Engineer: What surface of the target, a hemerythrin from Eubacteriales, does our nanobody cover? Here are the sequences.

Target: MKWDDSLYTGNSKIDNQHKELIKRIGQVLIACRERKGAEIVNETLDFLGDYVVEHFSDEEKLQKQYNYPDYKNHKKLHEKFVADFTELRNRFNSDGSTLTVITKLNRVLVQWLMKHIKVEDKKIAAHIKAQVQ

Starting nanobody: EVQLVESGGGLVQAGGSLRLSCAASGFTLSSYRNYWYRQAPGKEREWVAAISPKGFTFYADSVKGRFTISRDNSKNTVYLQMNSLKPEDTAVYYCNVLRSVYYRTIERYWGQGTQVTVSS

The two are predicted to dock like this:
């Protein structure tokens, strides 16, 4: 998982947090691919999960500060992710690194979260830029 | 009453070492993930290191290989050993703990911080 310039929103606070998110997603993927064992993967998932929730909280505060019109829908996307991530984390505890669990991990972490920061978070950054100018 | 008290900061020359301590009272540190953050003047607070309840450690790239986080459960204290210090490590260093239940209740309890100054 690498940072790529297409991910820039133009807001330095958001971009710095997204860079850290990508690093932590990469740590999870590496732990799974290298079969580091359940404890290491669980610890790495928790390290990522705590950061994701804080990132969402910071974004929601920023959306409120700048009166982001789609705040309610954006918050629902965050709540859905938290529910899915919690289920994934619990499934990993019970089932380990099965193909089914790894497939779900890629869907939740790589596909959904990356799409969210590419699409939804750029809208926030654009809104903030329009308010400041 | 929950309290975190950092100590061990000071002035040191580049290349030197410092050991920061964070003593906790009112709760058990090893029940939560413990963190060190830092904030340089005019910059945003940034994460430095973390240690989990089971003792797994994580580091920011800027400090990896130079800093070591550890915990002494009998003293309810978390440490940050900082070696090969650089002027860019100059900051107020904060310890904190994260309280989270299924990623829904996020609370951080922060100490007041300890100043680290690295002269060239």
């Amino acid at each position: 998982m690498k940072w790529d310039d297409s991910l820039y929103t133009g807001n330095s606070k958001i971009d710095n947090q997204h860079k850290e998110l990508i690093k932590r997603i990469g740590q999870v993927l590496i732990a799974c691919r290298e079969r580091k064992g359940a404890e290491i993967v669980n610890e790495t998932l928790d390290f990522l999960g705590d950061y994701v929730v804080e990132h969402f909280s910071d974004e929601e505060k920023l959306q409120k500060q700048y009166n982001y019109p789609d705040y309610k829908n954006h918050k629902k996307l965050h709540e859905k992710f938290v529910a899915d991530f919690t289920e994934l984390r619990n499934r990993f505890n019970s089932d380990g690194s099965t193909l089914t669990v790894i497939t779900k991990l890629n869907r939740v972490l790589v596909q959904w979260l990356m799409k969210h920061i590419k699409v939804e978070d750029k809208k926030i950054a654009a809104h903030i830029k329009a308010q400041v100018q | 009453e929950v309290q975190l008290v950092e100590s061990g900061g000071g002035l040191v020359q580049a290349g030197g070492s410092l050991r920061l301590s964070c003593a906790a009272s009112g709760f058990t540190l090893s029940s939560y993930r413990n963190y060190w953050y830092r904030q340089a003047p005019g910059k945003e607070r940034e994460w430095v290191a973390a240690i989990s309840p089971k003792g797994f450690t994580f580091y920011a790239d800027s400090v990896k290989g130079r800093f070591t986080i550890s915990r002494d459960n009998s003293k309810n204290t978390v440490y940050l050993q900082m070696n090969s210090l650089k002027p860019e490590d100059t900051a107020v260093y904060y310890c904190n703990v994260l309280r989270s239940v299924y990623y829904r209740t996020i609370e951080r309890y922060w100490g007041q911080g300890t100043q680290v100054t690295v002269s060239s």

Analyst: A helical face where acidic side chains surround an exposed phenylalanine, Phe47. The nanobody's CDR2 lies over target Glu39, Ile40 and Glu43, while its CDR3 reaches Asp46, Asp50, Val53, Glu54 and Phe85. From CDR1, Arg33 forms salt bridges to target Glu43 and Asp50. In the framework, Trp47 rests on target Glu20 and Phe47, and Asp61 pairs with target Lys23.

Every structure and binding outcome here is computed, and none is measured. Numbering runs sequentially along each chain, without an antibody scheme. Mutations are always in the nanobody, and each step is compared with the template, meaning the best design so far.

Engineer: Where does S52H+F58E, in CDR2, stand against the starting template?

Analyst: Far behind in predicted binding. In the template, Ser52 hydrogen-bonds to target Glu43, and Phe58 lies against target Glu43, Thr44 and Phe47. The variant has no reliable pose, so its contacts can't be read. Trading an aromatic ring for a negative charge beside Glu43 is plausibly costly, but the histidine may also contribute.

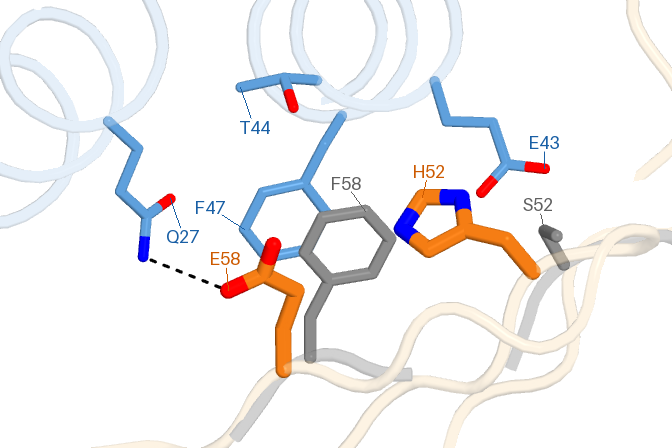
S52H+F58E near target Gln27, Glu43, Thr44 and Phe47, with old side chains gray, new ones orange and target residues blue. These views use one predicted model apiece and draw its polar contacts as dashes; a bond that most other predictions lack is treated as absent in the text.

Engineer: Is F58W+Y103W an improvement or a regression?

Analyst: A predicted improvement. Trp58 stays against target Glu43 and Phe47. In CDR3, Trp103 gives up the tyrosine's hydrogen bond to target Asp46, makes one to Asp50, and extends its contact beyond Gly49, Val53 and Phe85 to Thr86 and Arg89. The backbone of nanobody Tyr59 also bonds to target Lys23. Broader rings probably suit these patches, though neither mutation can take sole credit. Both enter the template.

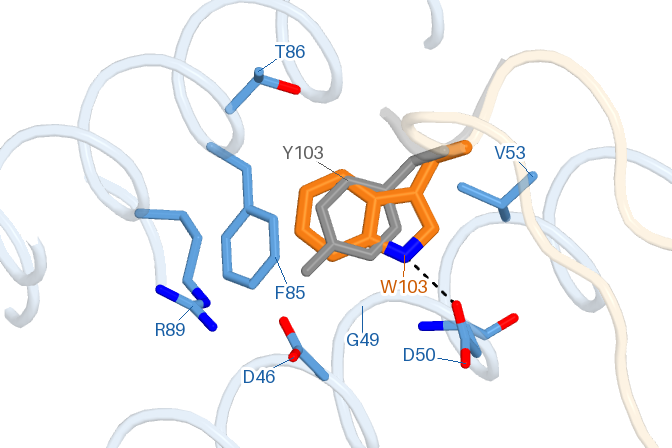
Y103W with target Asp46, Gly49, Asp50, Val53, Phe85, Thr86 and Arg89.

Engineer: What is the expected outcome of Y35G+F56I?

Analyst: Likely comparable, so the template stays. Tyr35 in CDR1 only grazes target Phe47, and glycine makes no lasting contact. In CDR2, Ile56 keeps the phenylalanine's contacts with target Ile40 and Glu43 but misses Glu39, while nanobody Trp47 leaves target Glu20. Neither replaced ring appears essential.

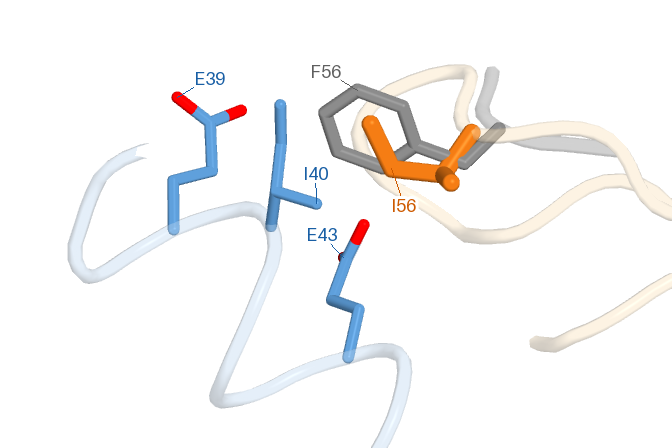
F56I beside target Glu39, Ile40 and Glu43.

Engineer: Briefly, Y35F+S52D and binding?

Analyst: The prediction is a severe impairment, with no dependable pose. Phe35 merely removes a hydroxyl from a residue that hardly meets the target. Asp52 puts a carboxylate where serine bonds to target Glu43, so repulsion is my main suspect, although the pair doesn't isolate it.

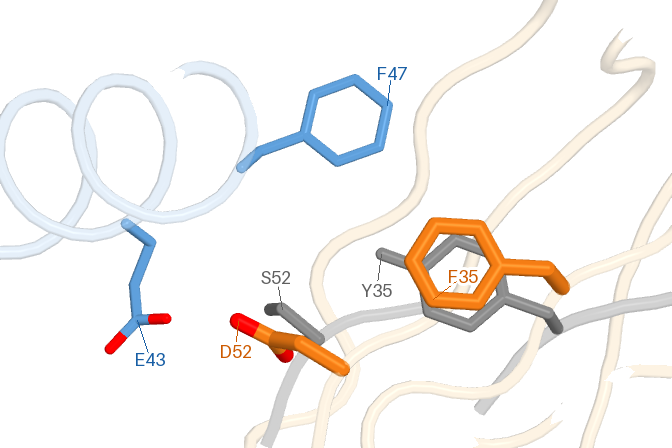
Y35F+S52D near target Glu43 and Phe47.

Engineer: Does Y35F+P53W do anything to binding at all?

Analyst: Yes, it is predicted to weaken it greatly. Position 35 shifts from brushing target Phe47 to brushing Asp50, and Trp53 skims target Glu43 just as proline does. The losses lie elsewhere: nanobody Arg33 leaves target Phe47, and the hydrogen bonds from Tyr59 and Trp103 disappear, although Tyr102 gains contact with target Thr86. Replacing proline might reshape CDR2, but the direct contacts don't explain the drop.

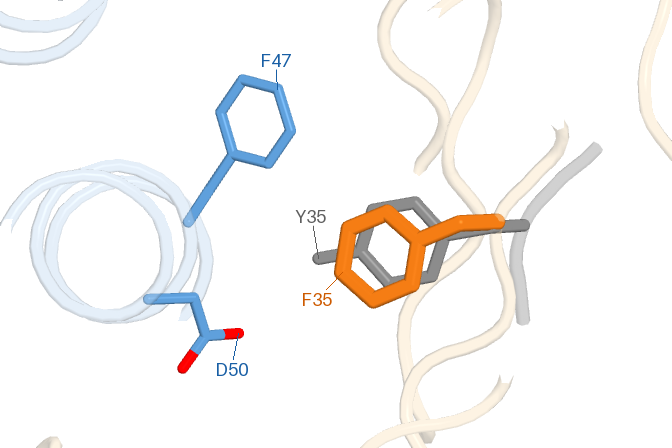
Y35F with target Phe47 and Asp50.

Engineer: How does R33M+S52D stand relative to the template?

Analyst: Far behind in the predictions, with no trustworthy placement. The template's Arg33 rests on target Phe47 and forms a salt bridge with Asp50. Methionine can't supply that charge, and Asp52 again brings an acid toward target Glu43. Both changes look ill suited to an acidic surface.

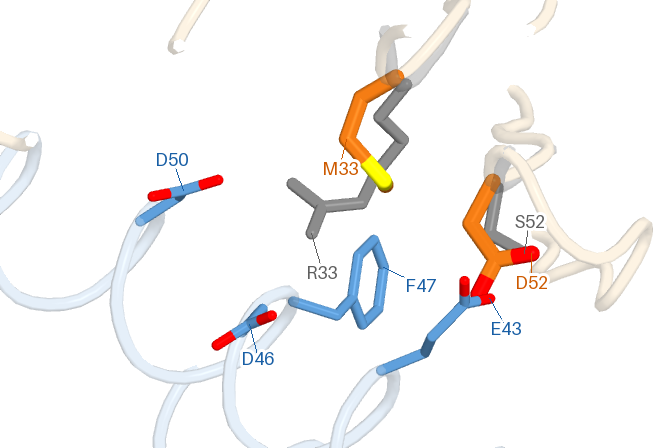
R33M+S52D laid onto the earlier design's pose, with target Glu43, Asp46, Phe47 and Asp50.

Engineer: Is K54R+F56V, in CDR2, a gain or a loss?

Analyst: A predicted gain. Lys54 lies against target Glu43, whereas Arg54 covers both Glu39 and Glu43 and adds a backbone hydrogen bond to the latter. Val56 retains only the contact with target Ile40. The pair may divide the work well, with a positive side chain over the acids and a compact hydrophobic one on the isoleucine. Both are carried forward.

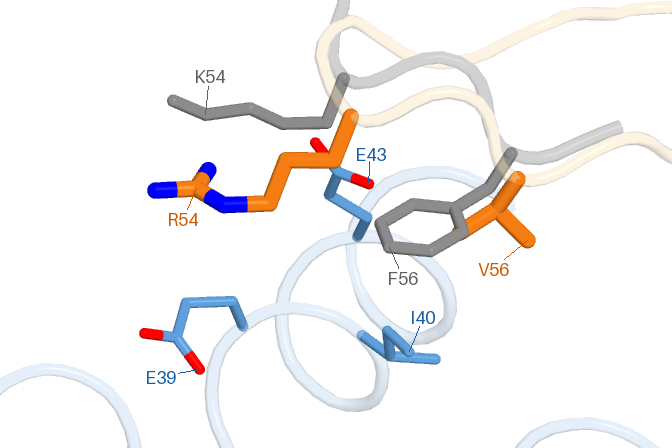
K54R+F56V against target Glu39, Ile40 and Glu43.

Engineer: Give me the expected result of W58M+W103M.

Analyst: Likely much impaired. Met58 keeps target Thr44 and Phe47 but loses Glu43. Met103 touches target Gly49, Val53 and Phe85 but loses Thr86. Nanobody Arg54 also drops its backbone bond, and Val56 slides from target Ile40 to Glu43. New polar contacts from Arg33 and Tyr35 don't compensate. I infer that flexible chains seat the nanobody less well than broad rings at one or both positions.

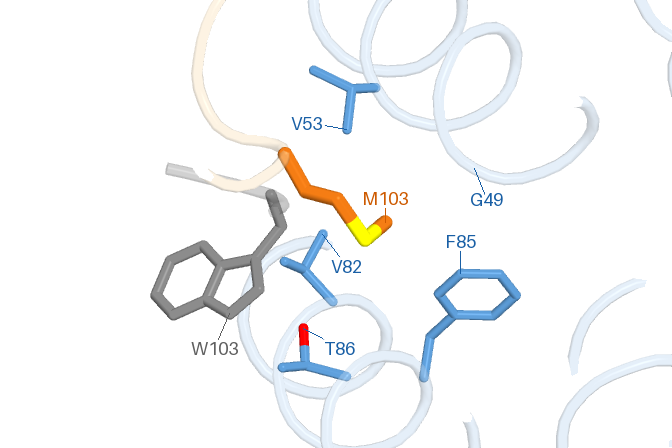
W103M among target Gly49, Val53, Val82, Phe85 and Thr86.

Engineer: In short, I106A+R108H in CDR3?

Analyst: No real effect is predicted, and the template is unchanged. Ile106 sits on target Asp50, Val53 and Glu54, and Arg108 makes a salt bridge with Glu54. Neither replacement holds a steady contact, though nanobody Tyr102 picks up target Arg89. This edge seems dispensable, perhaps because exposed salt bridges often contribute little in water.

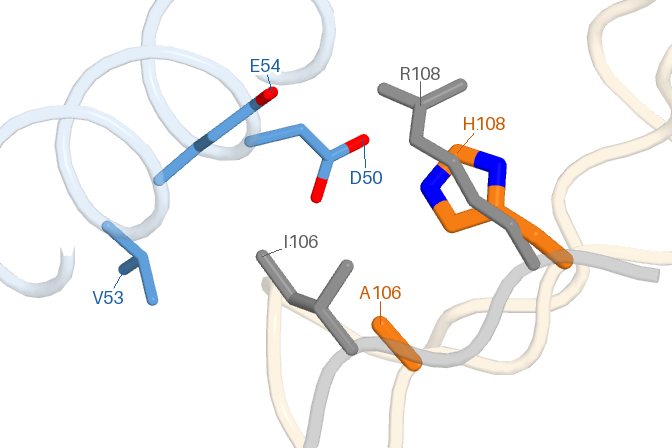
I106A+R108H near target Asp50, Val53 and Glu54.

Engineer: Does Y35N+R54T change binding at all?

Analyst: Not really, it is predicted to be neutral, so neither is kept. Asn35 loses the tyrosine's contact with target Phe47. Thr54 preserves the arginine's contacts with target Glu39 and Glu43, including the backbone bond, and adds a side-chain hydrogen bond to Glu43. That suggests position 54 can manage without a positive charge.

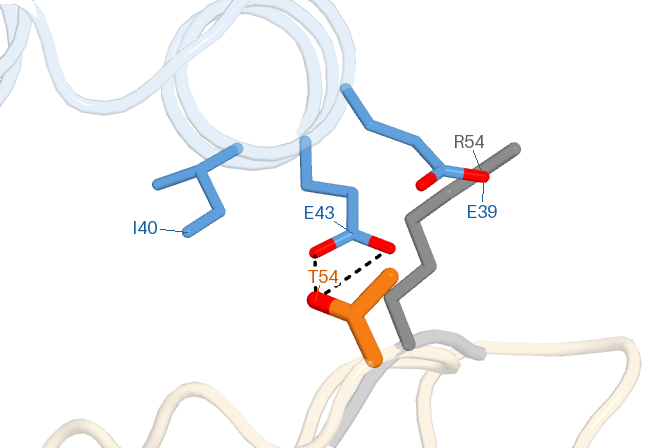
R54T beside target Glu39, Ile40 and Glu43.

Engineer: Where does Y35L alone stand?

Analyst: Ahead of the template in predicted binding, and it is carried forward. Leu35 has no steady target contact, whereas tyrosine rests on target Phe47. Meanwhile, nanobody Tyr102 gains contact with target Arg89 and a hydrogen bond to Asn93, while Arg33, Leu98 and Trp103 each shed some packing. The benefit looks indirect, possibly through how CDR3 settles, and the contacts don't establish its cause.

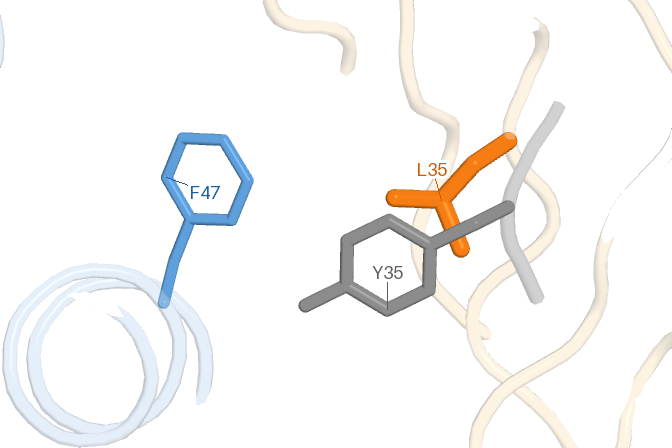
Y35L near target Phe47.

Engineer: Would W58Y be an improvement or a regression?

Analyst: A large predicted regression. Trp58 spans target Glu43, Thr44 and Phe47. Tyr58 keeps Phe47 but trades the others for Gln27, and a salt bridge from nanobody Arg108 to target Glu54 doesn't rescue it. Being aromatic is apparently not enough here, and the tryptophan's shape probably matters.

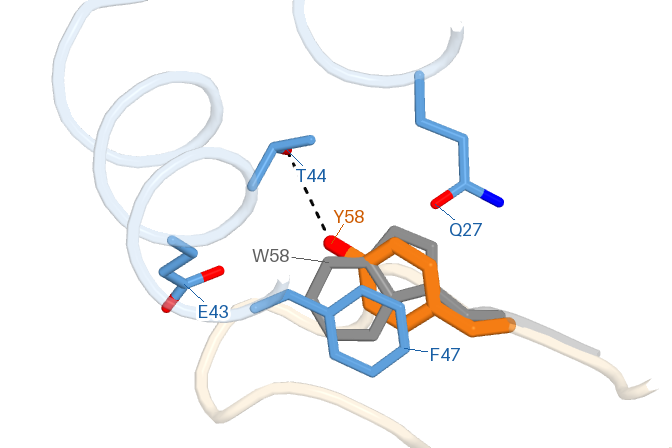
W58Y with target Gln27, Glu43, Thr44 and Phe47.

Engineer: What should we expect from W58T+Y102T?

Analyst: Binding is likely far weaker, and the model can't place the nanobody with confidence. Besides Trp58, this removes CDR3's Tyr102, which lies along target Thr86, Arg89 and Asn90 and hydrogen-bonds to Asn90 and Asn93. Threonine is probably too short for either role. Since changing position 58 alone can be so costly, Tyr102's share is unclear.

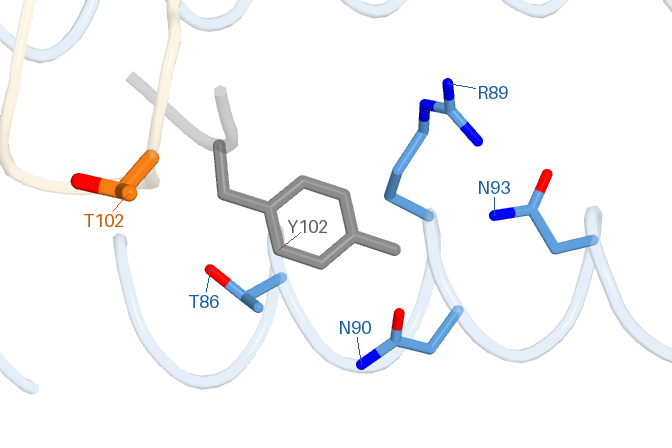
Y102T laid onto the earlier design's pose, with target Thr86, Arg89, Asn90 and Asn93.

Engineer: Briefly, S52N and binding?

Analyst: Sharply impaired, by prediction. Ser52 nestles against target Glu43 and hydrogen-bonds to it, while asparagine hardly reaches it. Its CDR2 neighbors suffer too: Arg54 loses its backbone bond, Val56 leaves target Ile40, and Trp58 leaves target Glu43. Gains elsewhere don't offset this. The serine hydroxyl seems to position the whole loop.

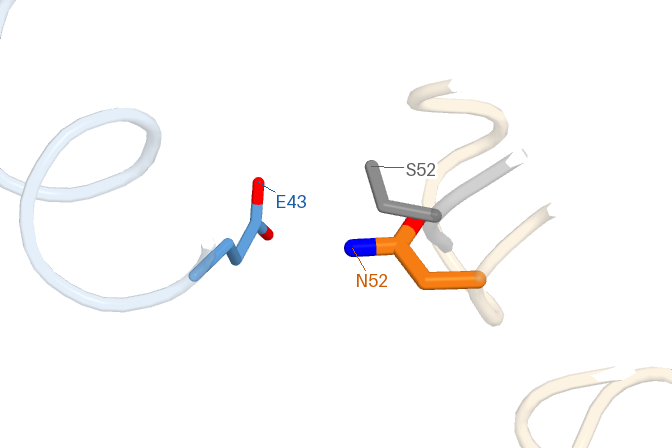
S52N beside target Glu43.

Engineer: Does R33Q+S100N have any effect?

Analyst: Yes, a major predicted weakening. In CDR3, Asn100 keeps the hydrogen bond that serine makes to target Asp50. Gln33 only brushes target Phe47 and Asp50, losing the arginine's packing and salt bridge. That points toward position 33, although Asn100 could have a cost of its own.

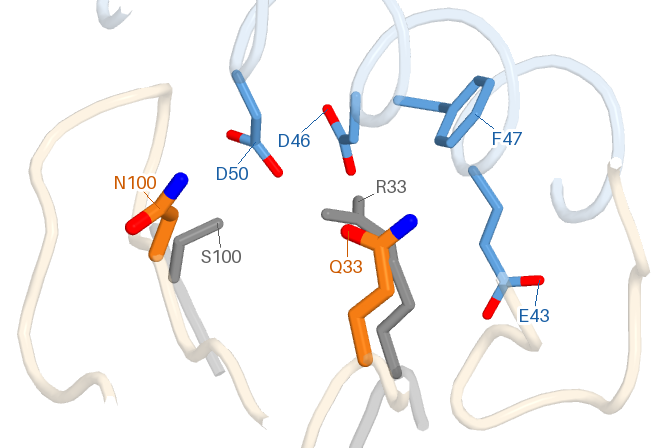
R33Q+S100N with target Glu43, Asp46, Phe47 and Asp50.

Engineer: How does W58Y+S100E compare with the template?

Analyst: It is predicted to trail far behind, without a credible pose. W58Y already fares badly alone. Glu100 also replaces a hydrogen-bond donor to target Asp50 with a like charge, which could add repulsion, but this step can't separate that effect.

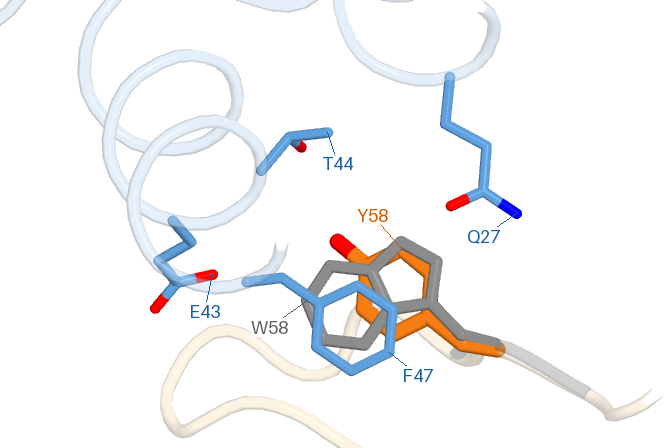
W58Y laid onto the earlier design's pose, with target Gln27, Glu43, Thr44 and Phe47.

Engineer: Is S52F better or worse?

Analyst: Worse in predicted binding, though less so than S52N. Phe52 loses the hydrogen bond to target Glu43 but lies against Glu43, Asp46 and Phe47. Nanobody Arg33 leaves target Phe47 and gains a salt bridge to Asp46, while Ser100 loses its bond to target Asp50. The ring's packing may partly repay the missing hydroxyl, so size alone doesn't explain this position.

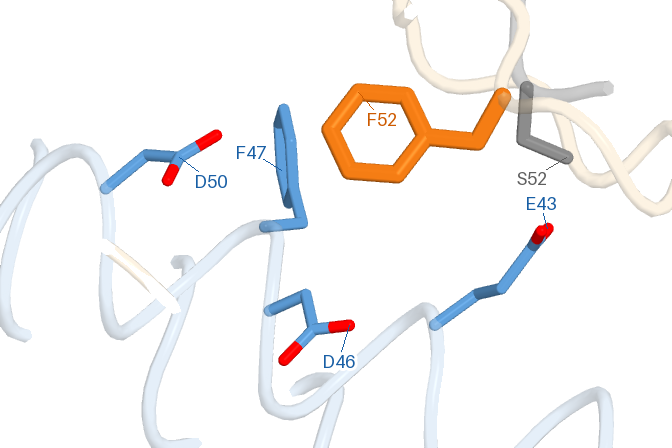
S52F against target Glu43, Asp46, Phe47 and Asp50.

Engineer: And the expected outcome of R33E+P53L?

Analyst: Likely impaired, so the template stands. Glu33 replaces the salt bridge to target Asp50 with a nearby like charge and no longer rests on Phe47. Leu53, like proline, only skims target Glu43. Charge reversal is the likelier cause, though the contacts don't explain why this drop is milder than with R33Q+S100N.

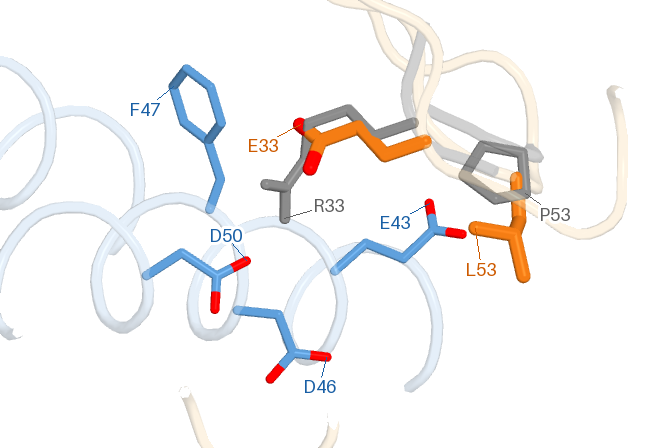
R33E+P53L near target Glu43, Asp46, Phe47 and Asp50.

Engineer: Which design comes out best overall?

Analyst: The one carrying Y35L+K54R+F56V+F58W+Y103W. It is predicted to bind far better than the start, and its interface is modelled with confidence.

Final nanobody: EVQLVESGGGLVQAGGSLRLSCAASGFTLSSYRNLWYRQAPGKEREWVAAISPRGVTWYADSVKGRFTISRDNSKNTVYLQMNSLKPEDTAVYYCNVLRSVYWRTIERYWGQGTQVTVSS

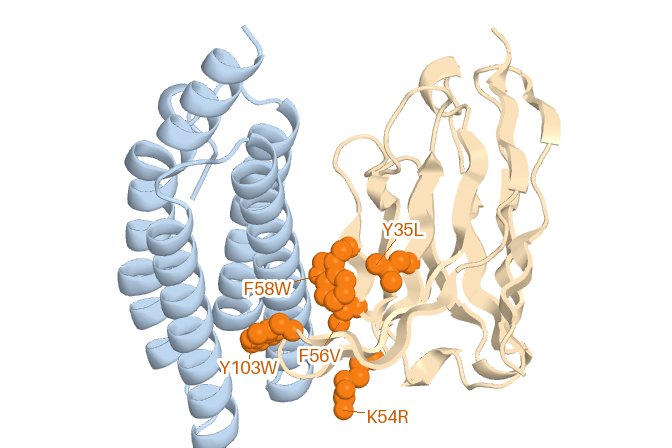
The whole final complex, with the target pale blue, the nanobody pale orange and side chains that differ from the start as orange spheres.

Engineer: So what does this target want from a binder?

Analyst: The predictions favor nonpolar cover for its Phe47 and polar partners for the surrounding acids. The clearest preferences are Trp58, across target Glu43, Thr44 and Phe47, and Ser52, bonded to target Glu43. Arg33 links target Phe47 and Asp50, and every variant replacing it falls behind, though always with a second mutation.

Around that core, the favored design has Arg54 on target Glu39 and Glu43, Val56 on Ile40, and Ser100 bonded to Asp50. Its Trp103 and Tyr102 spread large rings over the target from Val53 and Phe85 to Asn93, although their separate contributions are untested. Leucine is favored at position 35, apparently indirectly, while positions 54, 56, 106 and 108 show some tolerance.

The predictions argue against replacing Ser52 or Trp58, even with similar residues. Less directly, they also disfavor losing Pro53 or placing acidic side chains opposite the target's Glu43 and Asp50.